Q: What chemical problem does this site pose for a binder?

A: The target is a histidine kinase domain-containing protein from Parabacteroides. Its site joins a greasy helical surface to a β-strand with exposed backbone, and charged residues are scattered around both. A binder must bury nonpolar side chains, satisfy the strand's hydrogen bonds and place its charges with care. No experiment stands behind what follows: structures and binding outcomes alike are computed.

Q: These are the starting sequences, the second being an 88-residue minibinder.
Target: MNFDLVSHELRTPLTLIINPLEDLLSHSAFSTEVKNALQLMRKNTQRLLLLVNNLMDVQKYDAHKMVLQKEKFNLAEFIKELYDSFISIANHRHITFTQKNDIPDCFCVYYDRQEVEKVLFNLLSNAFKFTPEKGTIEMKLSVLSNESDLVRVRSW
Starting binder: MRIELEVPRPGENTPIMRVIIPLDPSAEGYRPPPLPDGPLASELAILSLVPIIDPDSEESPAERRRRFDEMIESNRRFAEAWRARMRQ

A model of the two together, with the target as the first chain:
Amino acid sequence: MNFDLVSHELRTPLTLIINPLEDLLSHSAFSTEVKNALQLMRKNTQRLLLLVNNLMDVQKYDAHKMVLQKEKFNLAEFIKELYDSFISIANHRHITFTQKNDIPDCFCVYYDRQEVEKVLFNLLSNAFKFTPEKGTIEMKLSVLSNESDLVRVRSW
Amino acid sequence: MRIELEVPRPGENTPIMRVIIPLDPSAEGYRPPPLPDGPLASELAILSLVPIIDPDSEESPAERRRRFDEMIESNRRFAEAWRARMRQ
Repeated sequence: MNFDLVSHELRTPLTLIINPLEDLLSHSAFSTEVKNALQLMRKNTQRLLLLVNNLMDVQKYDAHKMVLQKEKFNLAEFIKELYDSFISIANHRHITFTQKNDIPDCFCVYYDRQEVEKVLFNLLSNAFKFTPEKGTIEMKLSVLSNESDLVRVRSW
Repeated sequence: MRIELEVPRPGENTPIMRVIIPLDPSAEGYRPPPLPDGPLASELAILSLVPIIDPDSEESPAERRRRFDEMIESNRRFAEAWRARMRQ
């Protein structure tokens, strides 16, 4: 089954649409009607990209056992990229989307980067799906010690 | 990696969901970088969503509760599917 190939083939044209669309929205003086149409196109293109990423998860589950591909990566940089991926949606929907990082800028972890990305994308997508306009979403990155944070989690 | 669901008390701005990544220094000689809270932080919480409380919202309390419950249920279903994949 060539689902991985189809998913990759879909991601490429979506990227070729998203990039010029973001350029037009960032630096163009268009009428309100044109800007609204461009924003709608961006919203739908971002939704398609999320669907393609979800399809890749199904293909991975169906075609291969889930074997973690652990690697060292800069988590602080990764989280910044993830935050930036959703800021356009937040601005379009007038959702206050903030980030709080309690770790240094060069914080590396050893784990499967793609798996972390898939999980976080799904959870953030749900947060945006179920948050009304003018709502608030806060993404928080914290270090847990075994004592303080574990006790707080259990209390809830 | 694990996914934890937290249920906030009414009126509190507390995390709803956390994704916890272990900082295991025994894996392939990896050593986590030093952190302000000490050299042996064992876990990292990446995604902590704060409950949305808007005092000016026109949403009824019942609508807000249903929306919140739907989000929690959606996250729970995702976490269960993810755990089933990881057991393979």

Q: Take L49G+M71R first. Binder L49, on strand 3, packs on the target's A127, and binder M71, on helix 1, packs on the target's F130. Is the binder predicted to bind the target better with both substitutions?

A: No, it is predicted to bind far worse, so the starting design remains the running best. Neither new residue has a reliable modelled position. Glycine has no side chain to cover A127, and arginine brings charge to a greasy contact; either could plausibly hurt, and the pair doesn't separate them.

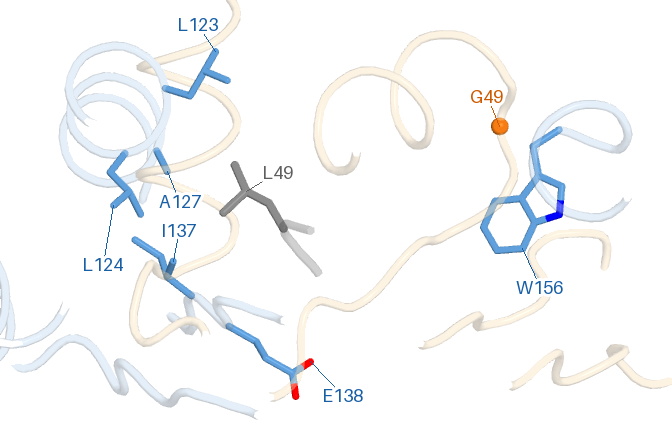
The L49G substitution in close-up, with the old side chain gray, the new one orange and target residues including L124, A127 and E138 blue. Each close-up shows one of several predicted models, with close polar atoms joined by dashes; a bond that most other predictions lack is treated as absent in the text.

Q: How would E6D+I20V alter the interaction? Binder E6 is on strand 1, near the target's V153, and binder I20 is on strand 2, near the target's L144.

A: It is predicted to leave the interaction essentially unaltered, and the running best stays. D6 gains a salt bridge with the target's R154, while V20 keeps I20's slight contact. Elsewhere, binder L44 loses its packing on the target's L141. The new bridge may simply be offset by that loss.

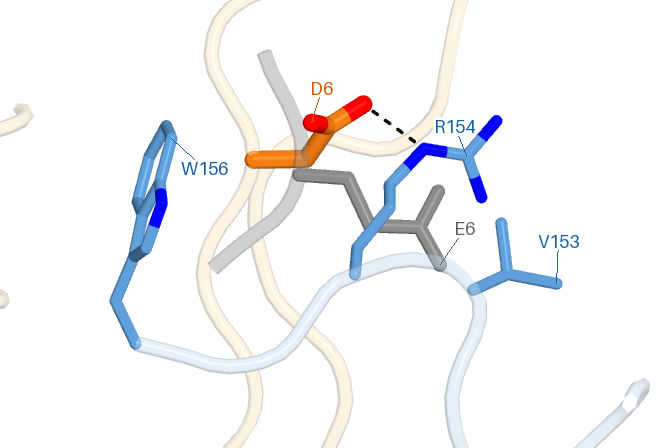
The E6D substitution beside target residues V153, R154 and W156.

Q: Were the binder to carry Y30F+V50M, how would it be expected to fare? Y30, in a loop, hydrogen-bonds through its side chain to the backbone of the target's C108 and packs on C108, V109 and Y110. V50, on strand 3, packs on the target's E138.

A: It is predicted to be far worse than the running best, which is kept. No dependable pose emerges for either residue. Phenylalanine stays aromatic but lacks the hydroxyl, so it cannot make Y30's hydrogen bond; that may contribute, though V50M is not ruled out.

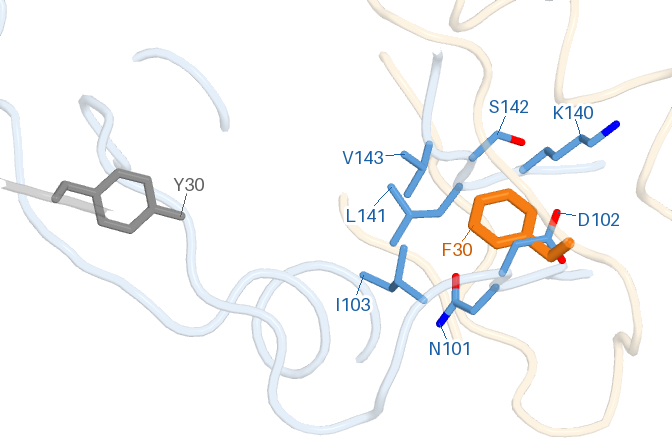
The Y30F substitution, with target residues including L141, S142 and V143.

Q: How does S48V+L49Y compare with the running best in predicted affinity? Both residues are on strand 3. S48 only grazes the target's E138, M139 and K140, and L49 packs on A127.

A: It is predicted to outperform it, and becomes the new running best. V48 now packs on the target's L124, while Y49's backbone pairs with that of E138 and the residue packs there. Binder P39, S42 and I46 gain contacts too, although L44 and L47 lose some. A nonpolar side chain at 48 suits L124 better than serine does, which may be part of the gain.

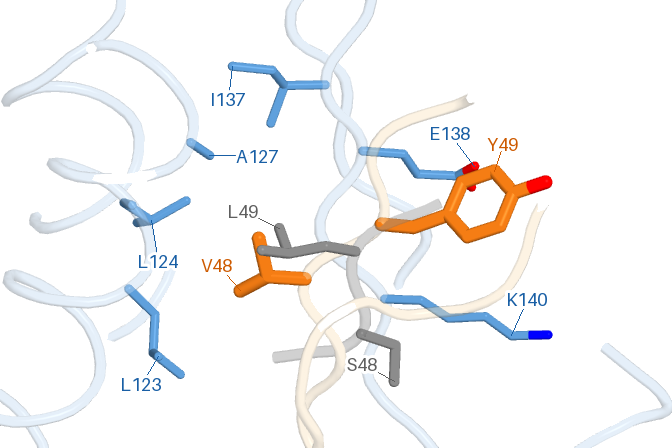
The S48V and L49Y substitutions near target residues L124, A127 and E138.

Q: Is the R18V+I21W variant predicted to bind the target worse? Both residues are on strand 2: R18 lies near the target's R154, a like charge, and I21 packs on the target's Y111 and V116.

A: Yes, far worse by prediction, so the running best is unchanged. Neither residue can be placed with confidence. Tryptophan's extra bulk at 21 is one plausible source of trouble, though this is only an inference and R18V cannot be excluded.

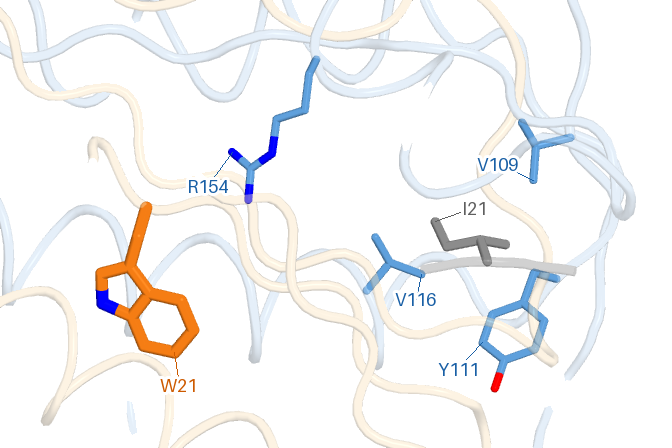
The I21W substitution near target residues V109, Y111, V116 and R154.

Q: What is L5Q+A45E predicted to do to the interaction? L5, on strand 1, has no lasting contact with the target. A45, on strand 3, pairs backbone to backbone with the target's S142 and packs on its L144.

A: The interaction is predicted to be enhanced, and this design becomes the running best. Yet E45 keeps the same pairing and packing, Q5 still touches nothing steadily, and binder M71 even loses its contact with the target's A127. The listed contacts do not explain the gain.

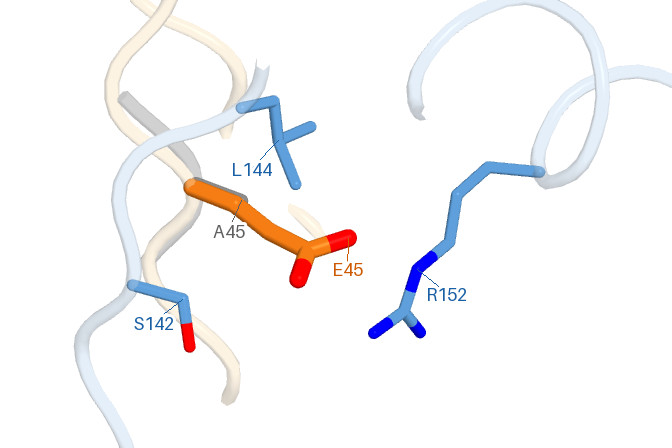
The A45E substitution beside target residues S142, L144 and R152.

Q: How would L35T+F78L be expected to fare? L35, in a loop, packs on the target's V143. F78, on helix 1, packs on the target's V119, N122 and L123.

A: By prediction, it is on par with the running best, which stays in place. T35 still reaches V143 and adds S145. L78 keeps N122 and L123 but gives up V119, and binder Y49 loses its packing on E138. Leucine is smaller than phenylalanine but still nonpolar, which may be why the change is tolerated.

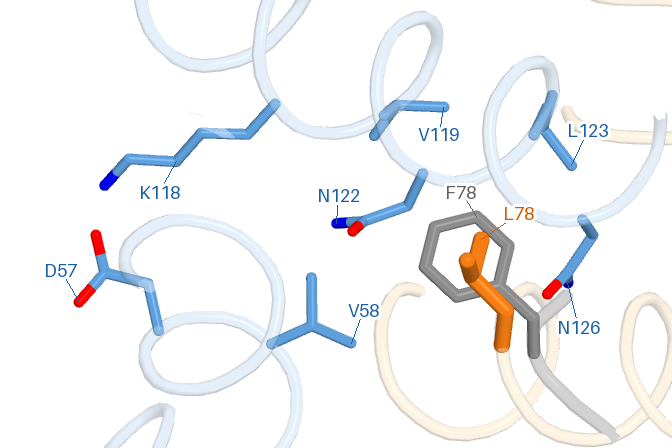
The F78L substitution among target residues V119, N122 and L123.

Q: Is the binder predicted to bind better with L40M+E43D? L40, in a loop, brushes the target's S145. E43, on strand 3, pairs backbone to backbone with the target's L144.

A: No, about the same is the prediction, and nothing is carried forward. M40 touches S145 as lightly as before. D43 keeps the pairing and packs on L144, but sits near the like charge of the target's D149, and binder S42 loses its hydrogen bond to N146. Preserved backbone pairing may account for the small effect.

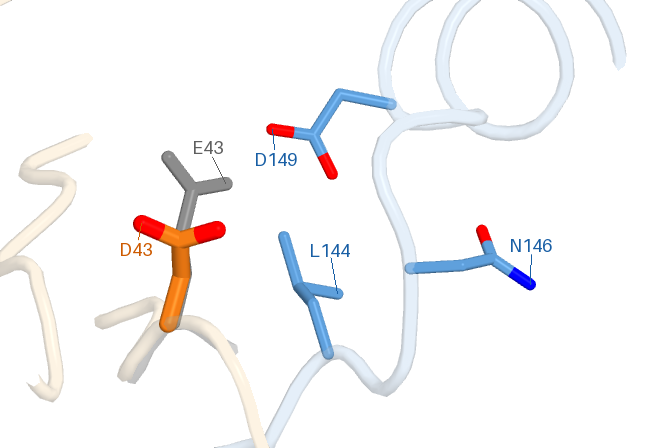
The E43D substitution near target residues L144, N146 and D149.

Q: How does R2M+F78D compare in predicted affinity? R2, on strand 1, makes no steady contact; F78 packs on the target's V119, N122 and L123.

A: It falls short in the prediction, so the running best holds. M2 is as idle as R2. D78 trades all the packing for one hydrogen bond to the target's N126. A negative charge is a poor match for V119 and L123, which probably explains much of the loss.

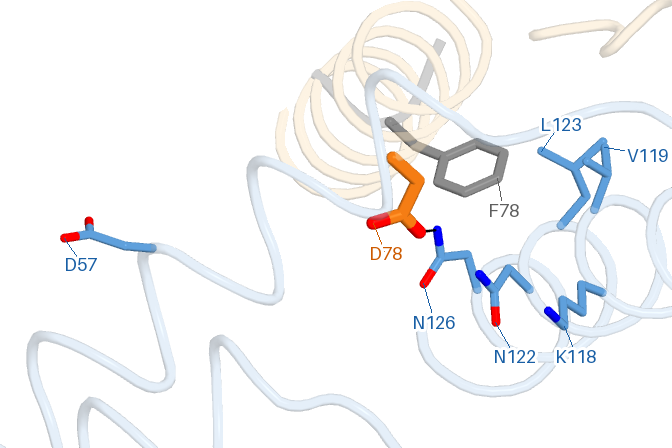
The F78D substitution with target residues V119, N122, L123 and N126.

Q: Is the A27Y+R85V variant predicted to bind worse? A27, in a loop, packs on the target's Y110. R85, on helix 1, packs on the target's Y61.

A: No, about equally well by prediction, and the running best is retained. Y27 still packs on Y110, while V85 keeps Y61 and adds D62. The surviving contacts may be enough to hold the design level.

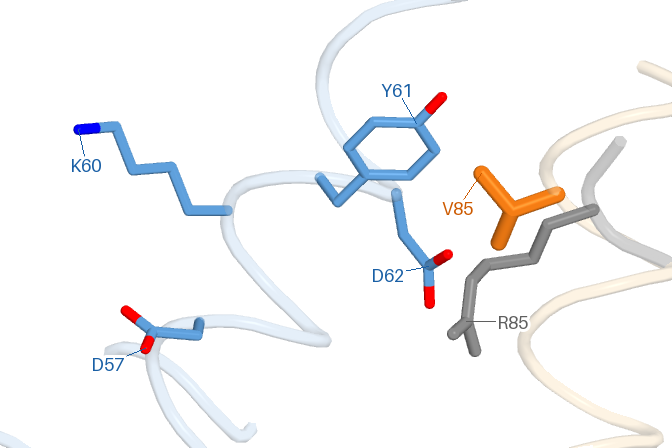
The R85V substitution near target residues D57, K60, Y61 and D62.

Q: How is P34L+P51I predicted to alter the interaction? P34, in a loop, has no steady target contact; P51, on strand 3, packs on the target's T136.

A: The interaction is predicted to be enhanced, and the pair is carried forward as the running best. L34 remains without a steady contact. I51 keeps packing on T136 and adds a backbone-to-backbone hydrogen bond there. Proline has no backbone N–H to offer and isoleucine does, so better strand pairing is a plausible reason. Binder I52, D54 and M71 also gain contacts with the target's P132, K134 and A127.

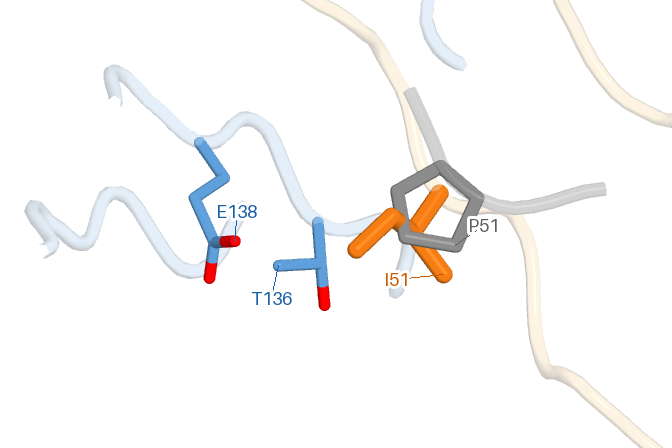
The P51I substitution beside target residues T136 and E138.

Q: Were the binder to carry E43R+Y49T, how would it be expected to fare? E43 pairs with the target's L144 through its backbone. Y49 pairs with E138 in the same way, and also packs on it and makes a further hydrogen bond.

A: The prediction puts it on par with the running best, which stays. R43 keeps the pairing and adds contacts with the target's L144, S145 and N146. T49 retains only the backbone pairing. Gains at one position may be covering losses at the other.

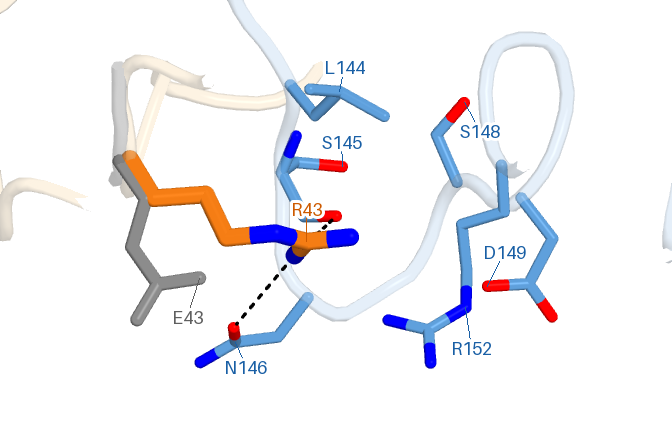
The E43R substitution near target residues L144, S145, N146 and D149.

Q: Is I21Y+V48E predicted to improve binding? I21 packs on the target's Y111 and V116, and V48 packs on its L124.

A: No, it is predicted to bind worse; the running best is kept. Y21 gains V109 and a side-chain hydrogen bond to the backbone of Y110, but loses V116. E48 pairs with K140 through its backbone and no longer packs on L124. The whole pose shifts, and binder M1 loses its hydrogen bond to Y111 and its packing on E115 and V116. Putting a charge where a greasy side chain had been may be part of the cost.

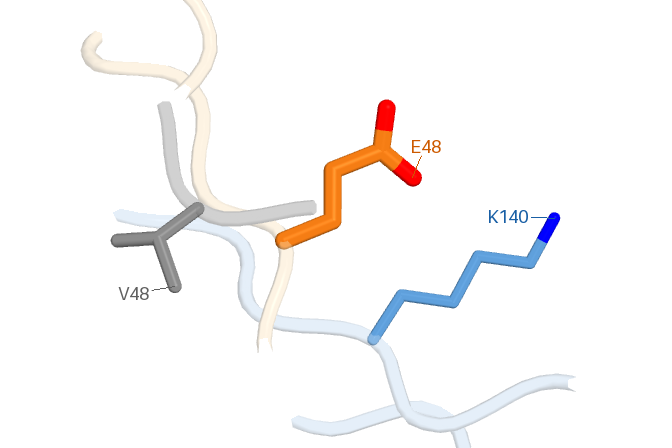
The V48E substitution beside target residue K140.

Q: How does L23V+R85E compare in predicted affinity? L23, in a loop, packs on the target's F107 and V109. R85 packs on Y61 and M66 and forms a salt bridge with E115, with the like-charged K118 close by.

A: It is predicted to fall short, so the running best stands. V23 keeps F107 but loses V109. E85 swaps its partner, bridging to K118 instead of E115, and loses its packing. Binder Y30 also drops its hydrogen bond to C108. Reversing the charge beside E115 is a likely handicap, but the smaller side chain at 23 could share the blame.

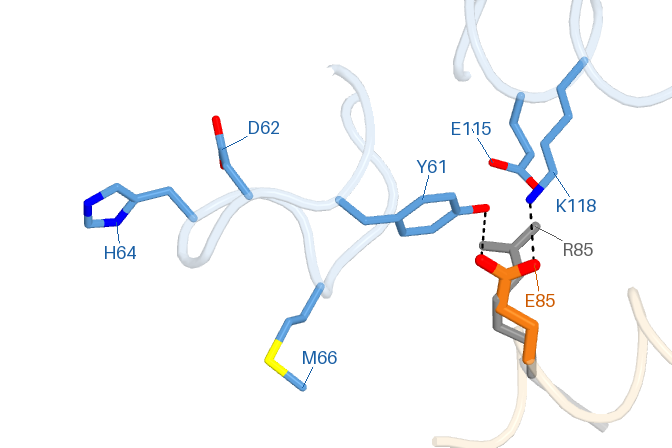
The R85E substitution with target residues Y61, M66, E115 and K118.

Q: Is the L23F+I46V variant predicted to bind worse? L23 packs on F107 and V109. I46, on strand 3, packs on the target's L120, M139 and L141.

A: Yes, worse by prediction, and the running best is unchanged. Both new residues touch the same target residues as the old ones, so the contacts offer no explanation.

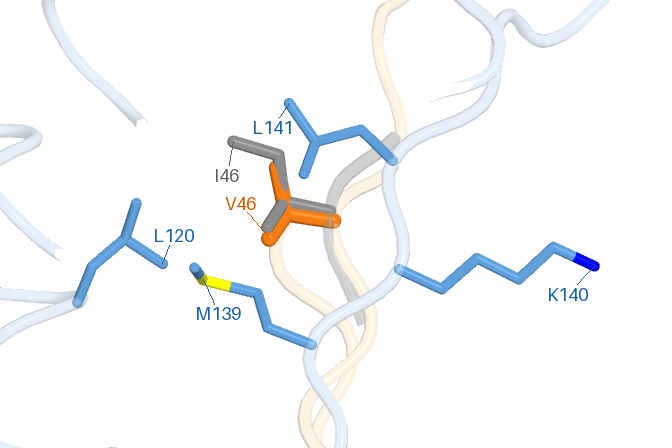
The I46V substitution among target residues L120, M139 and L141.

Q: What is Y30F+D54L predicted to do to the interaction? Y30 hydrogen-bonds to the backbone of C108 and packs on V109 and Y110. D54, in a loop, packs on the target's K134.

A: The interaction is predicted to be diminished, leaving the running best in place. F30 packs on C108 and V109, but the hydrogen bond and the Y110 contact are gone. L54 leaves K134 and only grazes P132. Each substitution removes a polar group from a place that seems to use one, so either may matter.

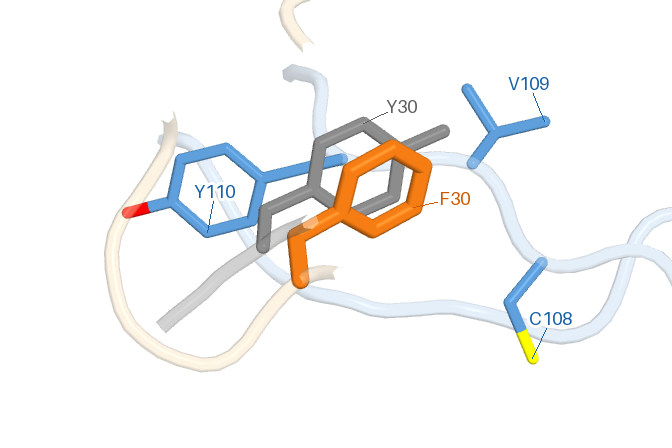
The Y30F substitution near target residues C108, V109 and Y110.

Q: How would I46L+R85K be expected to fare? I46 packs on L120, M139 and L141; R85 packs on Y61 and M66 and bridges to E115.

A: It is predicted to be worse than the running best, which is kept. L46 gives up M139 for L75. K85 holds the salt bridge but loses both packing contacts, and binder Y49 and V50 lose contacts with E138 and T131. Keeping the positive charge is evidently not enough to rescue this pair; the lost packing may be why.

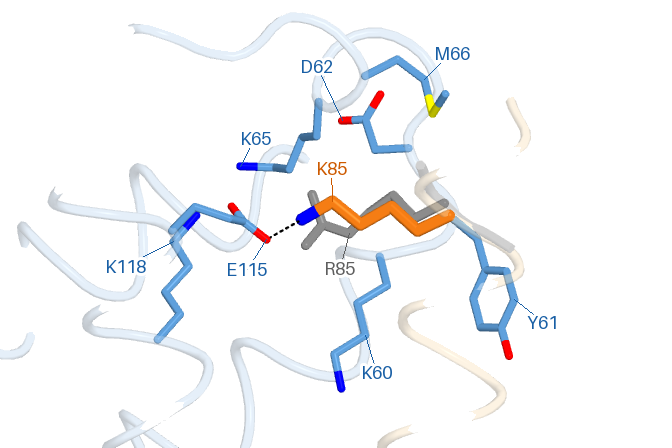
The R85K substitution with target residues Y61, M66, E115 and K118.

Q: Is the binder predicted to bind better with F78K+R85K? F78 packs on the target's M56, V119, N122 and L123, and R85 is as before.

A: No, far worse is the prediction, and the running best stays. K78 packs only on N126. K85 keeps its bridge to E115 and its closeness to K118, but not its packing. A charged lysine among M56, V119 and L123 is a probable cause, though R85K may add to it.

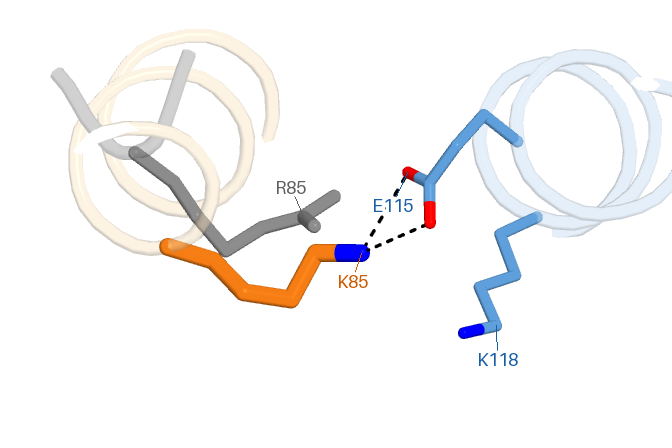
The R85K substitution beside target residues E115 and K118.

Q: Which design is the overall best?

A: It is the one carrying S48V+L49Y, L5Q+A45E and P34L+P51I, predicted to bind far better than the start.
Final binder: MRIEQEVPRPGENTPIMRVIIPLDPSAEGYRPPLLPDGPLASELEILVYVIIIDPDSEESPAERRRRFDEMIESNRRFAEAWRARMRQ

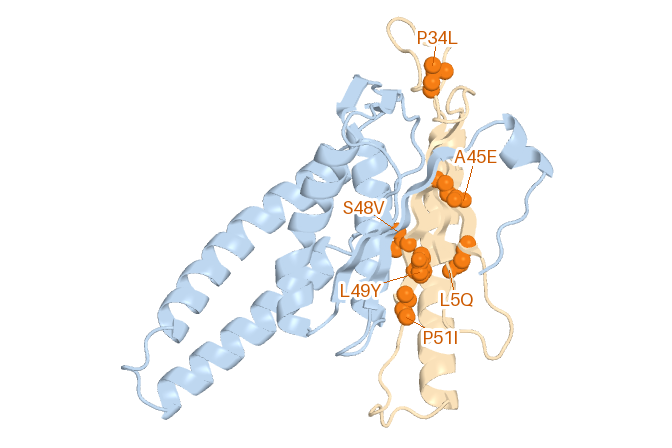
The whole final complex, with the target pale blue, the binder pale orange and the side chains that differ from the start shown as orange spheres.

Q: So what does this target want from a binder?

A: The predictions favor a strand that pairs with the target's T136 to L144, backed by greasy contacts on its helices. Along binder strand 3, residues 43, 45, 47, 49 and 51 pair through their backbones. Position 51 seems to favor isoleucine over proline, though P34L came with it, and 43 tolerates either charge. Position 49 accepts tyrosine or threonine, while glycine appeared only in a failing pair. Position 45 favors glutamate, which in the final model bridges to R154, though L5Q came with it.

Position 78 appears to need a nonpolar side chain: phenylalanine or leucine serves, while aspartate and lysine appeared only in losing pairs. Valine at 48 suits L124; glutamate there coincided with a loss. The predictions favor keeping isoleucine at 21 and 46 and leucine at 23, since every alternative tried came in a weaker pair. They also favor tyrosine at 30 for its hydrogen bond to C108, as both pairs without it fared worse.

Position 85 is less clear. Arginine both packs and bridges to E115, valine held level, and glutamate and lysine came in losing pairs. Above all, the predictions advise against charges in the greasy helix contacts and bulky changes at 21. Because the substitutions came in pairs, these remain leanings, not proofs.